# Mutations in a minibinder against a Ferroplasma nucleotidyl transferase domain protein

Target sequence: MPINEEIEIRREKHKRTLNLLNQYATELSRELGNVTFILFGSYARGDFNLWSDIDIIVISDKFKNIRFLDRPYILPELYDEINYADIICWDYMEAQKMLLKPSWKEALKNSITIKDDYKLM

Starting binder sequence: SSEEKEFLKALVEIIIEAKENGSPEEFKEVAAPIAEIVKSKGLIGEFAKIQSLKGVDPDEIDDLLQ

Co-folded model of the target and the binder:
Amino acid sequence: MPINEEIEIRREKHKRTLNLLNQYATELSRELGNVTFILFGSYARGDFNLWSDIDIIVISDKFKNIRFLDRPYILPELYDEINYADIICWDYMEAQKMLLKPSWKEALKNSITIKDDYKLM
Amino acid sequence: SSEEKEFLKALVEIIIEAKENGSPEEFKEVAAPIAEIVKSKGLIGEFAKIQSLKGVDPDEIDDLLQ
């Protein structure tokens, strides 16, 4: 496959993925009300390959009384075109703490905030 | 990379086991070399993500990463 075709395929995948995540943000708002939704990692930087996981954070007070590892399961199902997503779910208080940690500041370098109802970003 | 992700998952599992089974001193003896590896490879952010995906609070390792 010529290099120019491979670059264009990656650009189209990136554009389609961002469009799907914008649509998904609407679903998140419908299910959760206020939400902050962040894309990070290789997809946010643009240096992913076609098989890379999509790294996302969902922040909502609906998670407050749900065990941390159970939280992704209350979300609307992601679209089939999105192969894998690593989903981290925080409530508002947890997000305030985590976003101040040096490790998470590094993780979120060049992140893309898709929706920010909590005004955390 | 997928190989780096699996490597970091293994390191996080070692940290989880050390925390559950060891004293605070034993935990630090395990965690300190891991923190140095993660820092030297420039993988601090990815490591924080994997810890969080496994329900681990990174507070205890963040001090070692400074």

The target is a polymerase nucleotidyl transferase domain-containing protein from Ferroplasma sp. Type II. The site spans an acidic patch (D53, D55, D86), nonpolar side chains (F40, F68, I88, W90, M98, W104) and a largely helical stretch bearing K97, K101 and S103. The 66-residue binder presents helix 3, the following loop and helix 4, along with K5 of helix 1.

Every structure and outcome described here is computed, and none is measured. Each round mutates the template, the best design so far, and is compared with it.

## Round 1: L53Q/K54E/D59P

L53Q/K54E/D59P comes out far behind in the prediction, with no reliable binding pose. In the template, binder L53 rests against target D86 and I88, K54 grazes target L69, and D59 forms salt bridges with target K97 and K101. The mutations make a nonpolar contact polar, reverse a charge and put proline in helix 4, so the cause cannot be singled out.

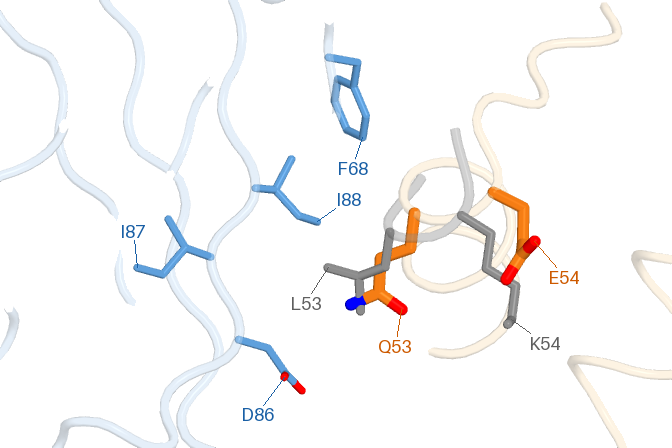
L53Q and K54E near target F68, D86, I87 and I88, with old side chains gray, new ones orange and target residues blue. Dashes in these pictures mark polar contacts in a single prediction; the discussion ignores those that don't recur across predictions.

## Round 2: K5R/L53R

With K5R/L53R, the prediction falls far behind and the binder has no dependable placement. Arginine could in principle preserve the salt bridges from binder K5 to target D53 and D86. At position 53 it might also pair with D86, but it replaces the compact nonpolar group beside target I88.

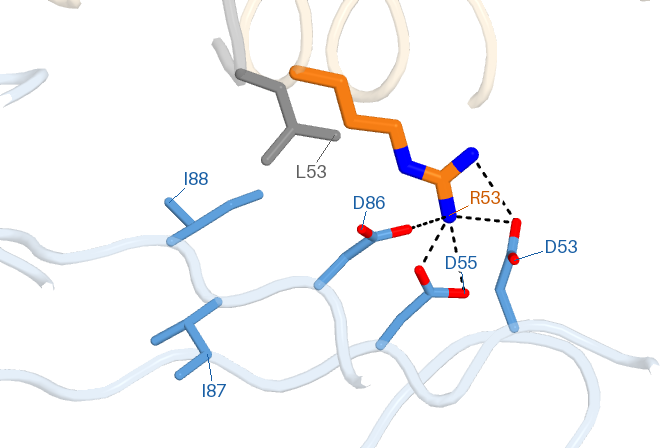
L53R with target D53, D55, D86, I87 and I88.

## Round 3: S52L/D62N

S52L/D62N also finishes far behind, its pose uncertain. Binder S52 in helix 3 lies against target I88, and D62 in helix 4 hydrogen bonds to target S103. Leucine adds branched bulk and asparagine removes a charge; either could disturb the fit.

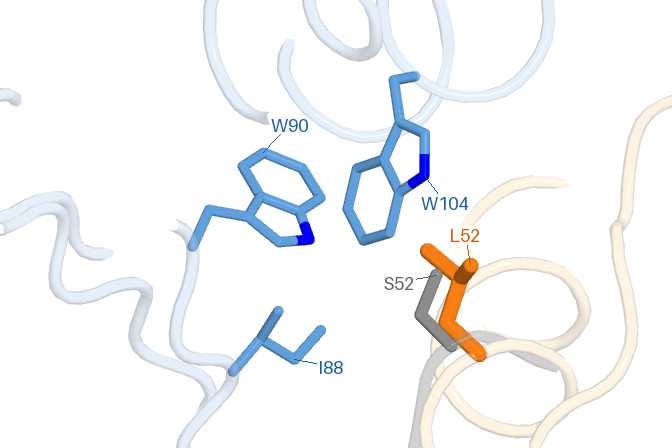
S52L with target I88, W90 and W104.

## Round 4: L53K/D62F

The prediction puts L53K/D62F far behind the template and cannot settle on a complex. Lysine brings a charge to the leucine's place beside target I88, while phenylalanine cannot make the side-chain hydrogen bond to target S103.

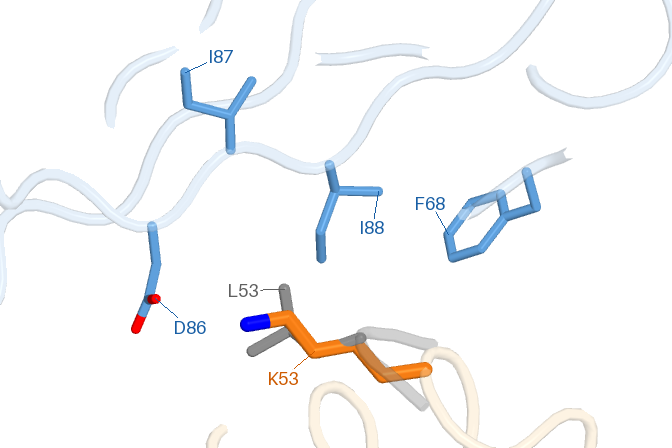
L53K with target F68, D86, I87 and I88.

## Round 5: K5E/L53S/D59S

K5E/L53S/D59S trails by a wide margin, without a trustworthy pose. Glutamate at binder position 5 would face the like charges of target D53 and D86. Serine offers less surface than L53 to target I88 and lacks the charge that pairs D59 with target K97 and K101.

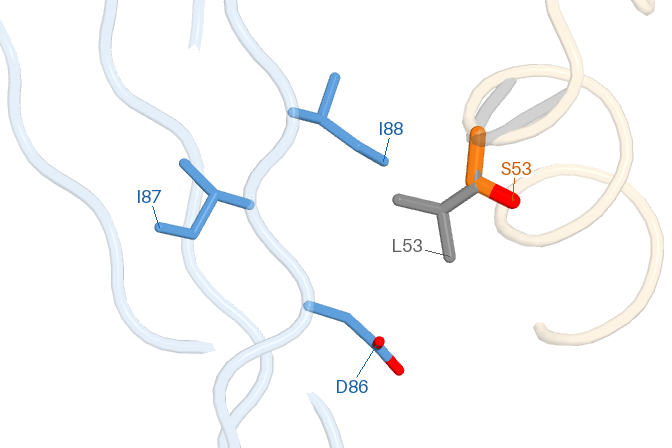
L53S, laid onto the template's pose, with target D86, I87 and I88.

## Round 6: G45V/D62N

For G45V/D62N, the result is far behind and the docking is unresolved. Binder G45 in helix 3 only brushes target S103, E106 and A107, but glycine may leave little room for a valine. D62N, which neutralizes the partner of target S103, is shared with round 3 and remains equally suspect.

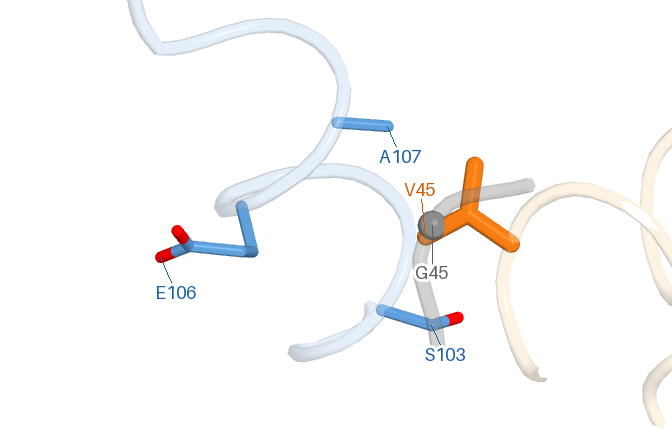
G45V with target S103, E106 and A107.

## Round 7: A10K/G22L/I50T

A10K/G22L/I50T comes out about level in the prediction. These binder positions, in helix 1, a loop and helix 3, make no sustained contact with the target before or after, which probably explains the tolerance. The starting design remains the template.

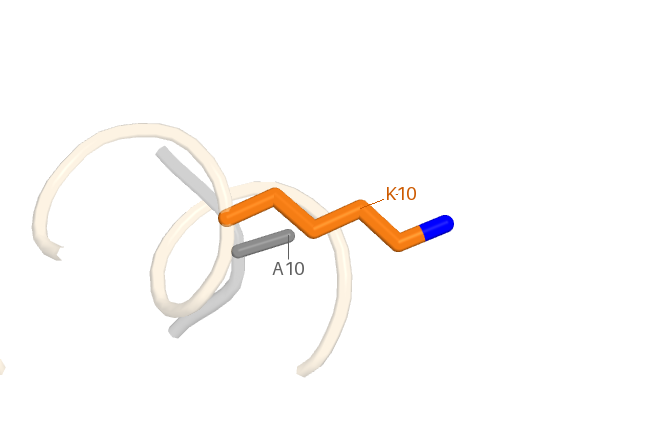
A10K, with no target residue near enough to be drawn.

## Round 8: G45A/D62Q

G45A/D62Q lands far behind, and no convincing complex emerges. Alanine adds a methyl group where binder G45 approaches target S103, E106 and A107. Glutamine can still hydrogen bond, but is longer than D62 and neutral. Both mutations affect the surroundings of target S103, and their effects cannot be separated.

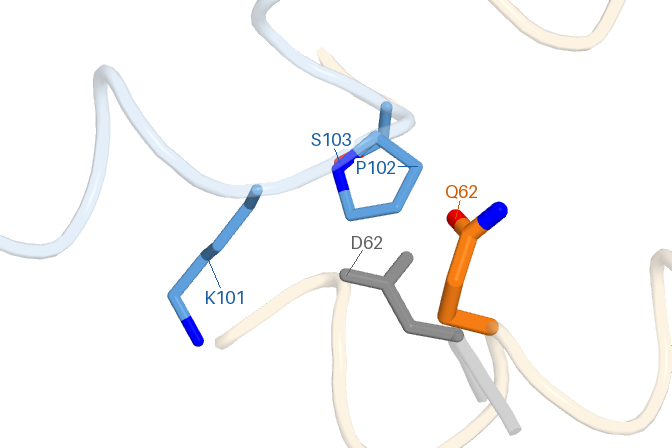
D62Q with target K101, P102 and S103.

## Round 9: S1P/P58V

S1P/P58V comes out ahead in the prediction and becomes the template. Binder position 1 has no lasting target contact in either form. In the loop before helix 4, P58 lies against target M98 and K101, whereas V58 keeps no regular contact, and the pose shifts. Removing proline may let the loop settle differently, but the contacts do not explain the gain.

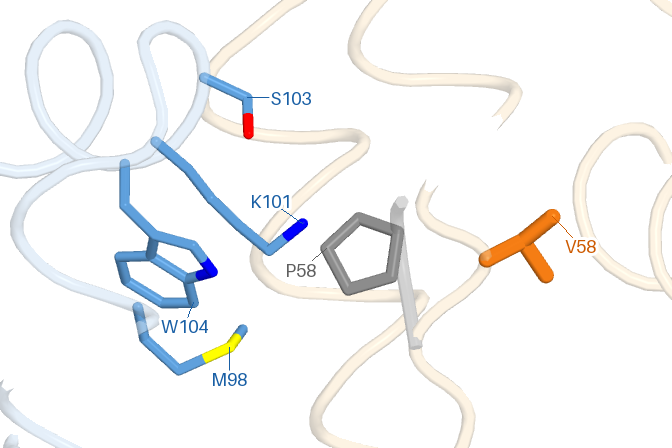
P58V with target M98, K101, S103 and W104.

## Round 10: I44V/G45A

Against the new template, I44V/G45A falls behind and is dropped. Binder I44 meets target S103 and E106, while the shorter valine reaches only S103. A45 presses on target E106 and A107, which glycine merely skims, and the pose moves. The added methyl group may displace helix 3, although the lost contact at position 44 could matter too.

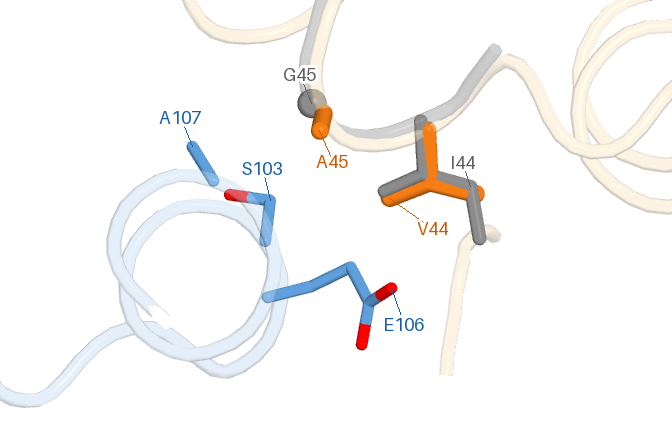
G45A and I44V with target S103, E106 and A107.

## Round 11: K5R/S52Q

The prediction for K5R/S52Q is roughly even with the template, which is retained. Binder R5 keeps the salt bridges to target D53 and D86. Where S52 only skirts target F68, I88, W90, M98 and W104, Q52 fits against them and hydrogen bonds to W90. The pose shifts, and the richer contacts bring no clear advantage here.

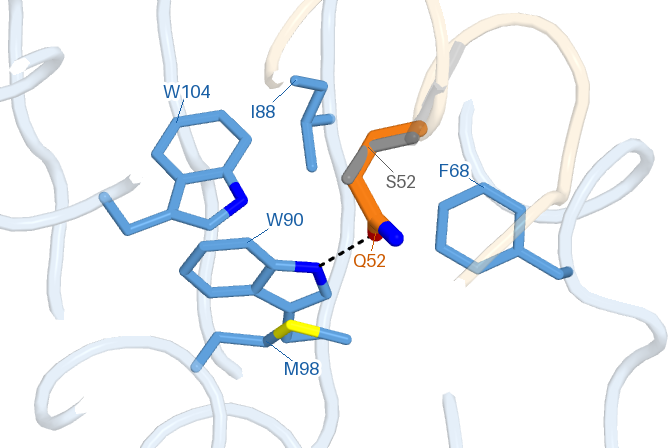
S52Q with target F68, I88, W90, M98 and W104.

## Round 12: K49Y/L53F

K49Y/L53F ends far behind, lacking a credible pose. Binder K49 in helix 3 lies along target F40 and D55 and forms salt bridges with D55 and D86, which tyrosine cannot do. Phenylalanine keeps position 53 nonpolar but may be too bulky beside target D86 and I88.

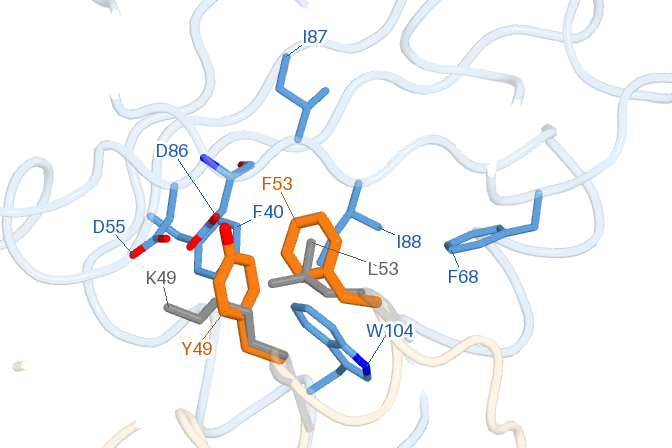
K49Y and L53F, laid onto the template's pose, with target F40, D55, F68, D86, I87, I88 and W104.

## Round 13: I44P/Q66N

I44P/Q66N drops far behind in the prediction, which leaves the binder's position in doubt. Proline replaces the side chain that meets target S103 and E106 and may distort helix 3. Asparagine shortens the binder's last residue, which has only a glancing contact with target P102.

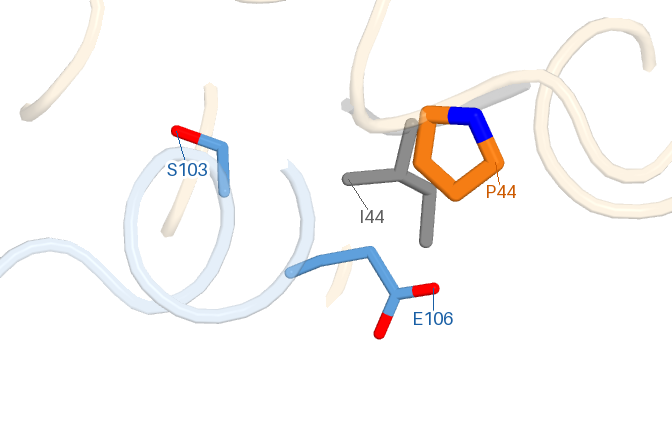
I44P, laid onto the template's pose, with target S103 and E106.

## Round 14: K5R/D62E

K5R/D62E moves ahead in the prediction and is carried forward. Binder R5 again bridges to target D53 and D86. D62 hydrogen bonds to target S103; in a shifted pose, the longer E62 keeps that bond, adds one to the S103 backbone, and lies against target K101 in a salt bridge. The extra reach is a plausible source of the gain, although neither mutation is tested alone.

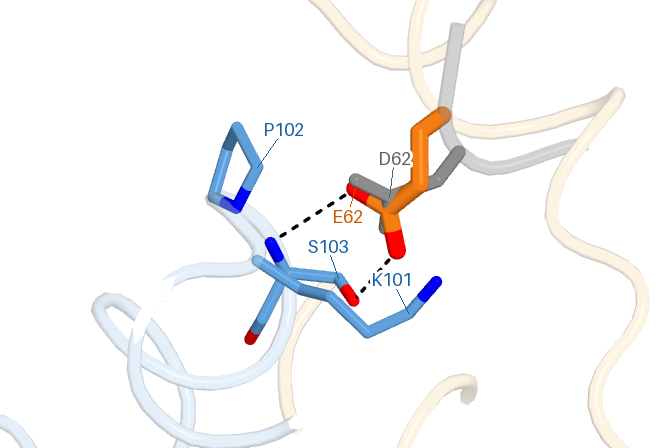
D62E with target K101, P102 and S103.

## Round 15: G45S/S52Q

G45S/S52Q leaves the design far behind, with no well-defined pose. Binder S52 contacts target I88, and round 11 shows that glutamine can fit there. Suspicion therefore leans toward serine at position 45, another side chain introduced close to target S103, E106 and A107.

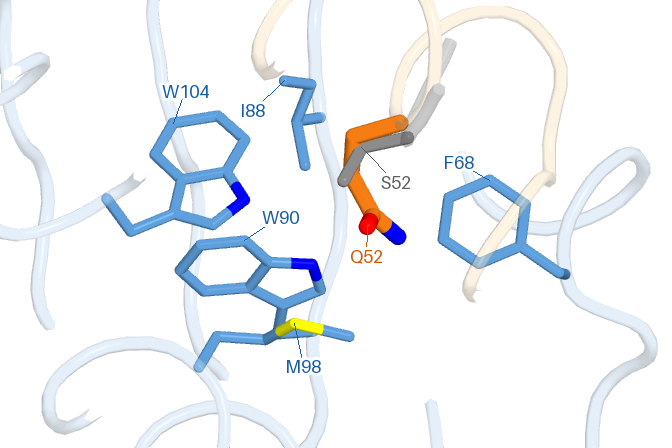
S52Q with target F68, I88, W90, M98 and W104.

## Round 16: K49R/L65I

The prediction places K49R/L65I far behind and gives no reliable docking. Arginine keeps the charge of binder K49, but its broad end may not fit among target F40, D55 and D86. L65 makes only slight contact with target S103, yet isoleucine's branching near the backbone could unsettle helix 4.

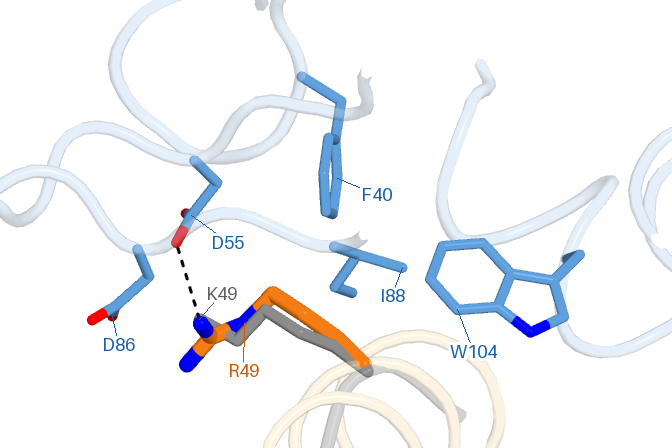
K49R with target F40, D55, D86, I88 and W104.

## Round 17: I44V/E62L

I44V/E62L comes out far behind, and its pose is indeterminate. Valine shortens the binder side chain that reaches target S103 and E106. Leucine can reproduce neither the hydrogen bonds from E62 to target S103 nor its salt bridge with target K101.

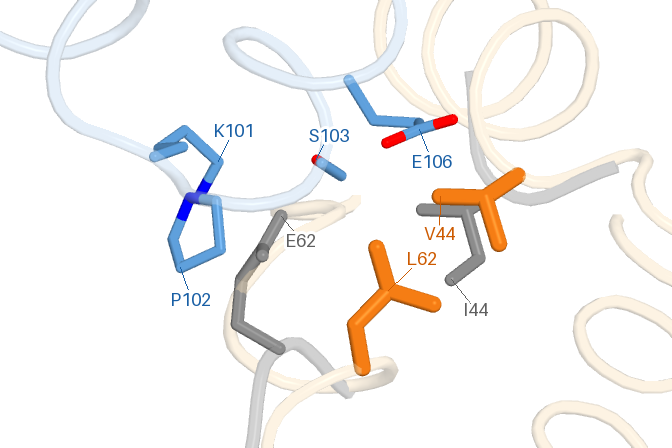
E62L and I44V, laid onto the template's pose, with target K101, P102, S103 and E106.

## Round 18: S52Q/K54Q/E62Q

S52Q/K54Q/E62Q pulls ahead in the prediction and becomes the template. Binder Q52 extends the serine's contact with target I88 to F68, M98 and W104 and hydrogen bonds to W90, while binder L53 loses its contact with I88. Q54, like K54, just grazes target L69.

Binder Q62 gives up the salt bridge but lies against target K101 and P102 and keeps the hydrogen bonds to the S103 side chain and backbone. Charge thus appears dispensable at position 62 in this setting, and glutamine's showing in round 8 may reflect G45A or the earlier template. No single mutation can take the credit.

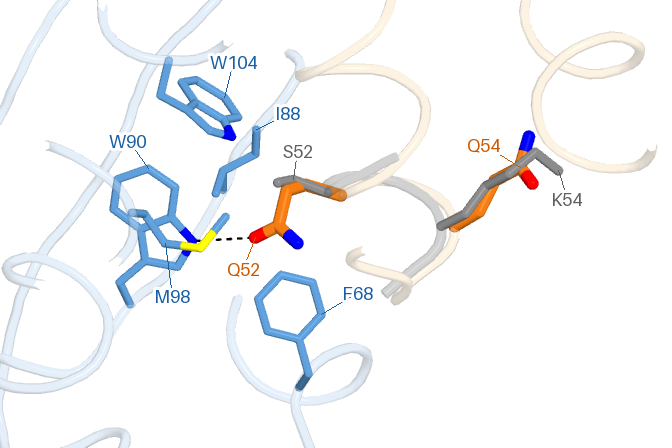
S52Q and K54Q with target F68, I88, W90, M98 and W104.

## Round 19: I44P/D59W/L65V

With I44P/D59W/L65V, the design slips far behind and has no secure pose. Proline again replaces the helix 3 contact with target S103 and E106. Tryptophan removes the charge pairing binder D59 with target K101, and valine, a weaker helix former, replaces L65 near target S103.

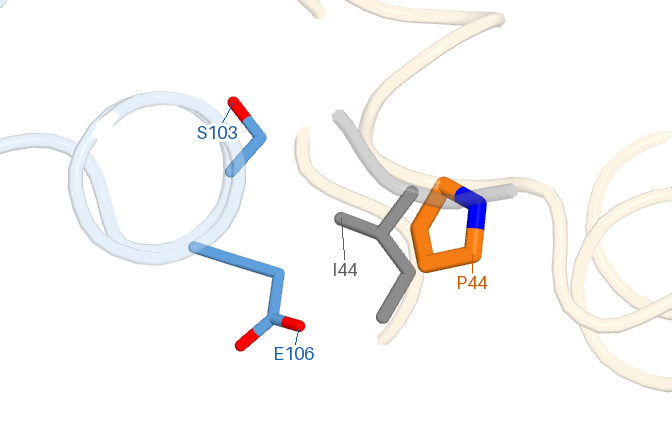
I44P with target S103 and E106.

## The final design

The round 18 design is the best overall. It carries S1P/K5R/S52Q/K54Q/P58V/D62Q, has a confidently predicted interface and comes out far ahead of the start in the prediction.

Final binder sequence: PSEEREFLKALVEIIIEAKENGSPEEFKEVAAPIAEIVKSKGLIGEFAKIQQLQGVDVDEIQDLLQ

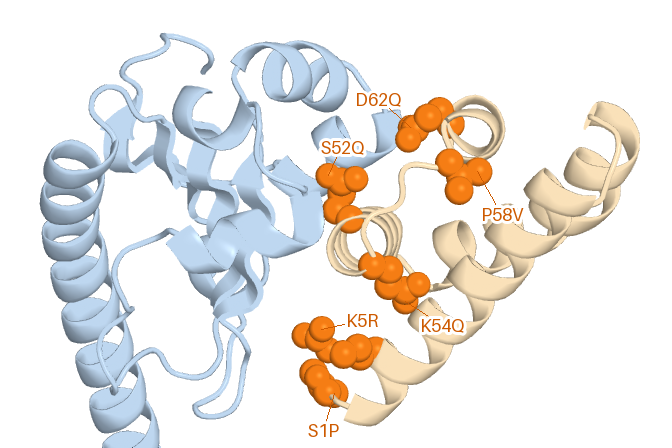
The whole final complex, with the target pale blue, the binder pale orange and side chains that differ from the start as orange spheres.

## What the target wants from a binder

The predictions favor positive charge facing the target's acidic patch: lysine or arginine at binder position 5 for D53 and D86, and lysine at 49 for D55, D86 and neighboring F40. At the other end, binder D57 and D59 supply negative charge for target K101.

Along binder helix 3, the favored pattern is isoleucine at 44 against target S103 and E106, glycine at 45, alanine at 48 against S103 and W104, and leucine at 53 beside D86. Glutamine at 52 fills the space among target F68, I88, M98 and W104 and hydrogen bonds to W90, though it helps only in some combinations. At binder position 62, the best designs use glutamate or glutamine, long enough to engage target K101 and the S103 backbone. Binder Q66 adds a contact with target P102.

The predictions disfavor a side chain at binder position 45, valine or proline at 44, negative charge at 5, and asparagine or nonpolar residues at 62. Every variant replacing binder K49, L53, D59 or L65 also falls far behind, even with similar chemistry in some cases. Because the mutations always come in groups, these preferences are inferences about combinations more than proof for any one residue.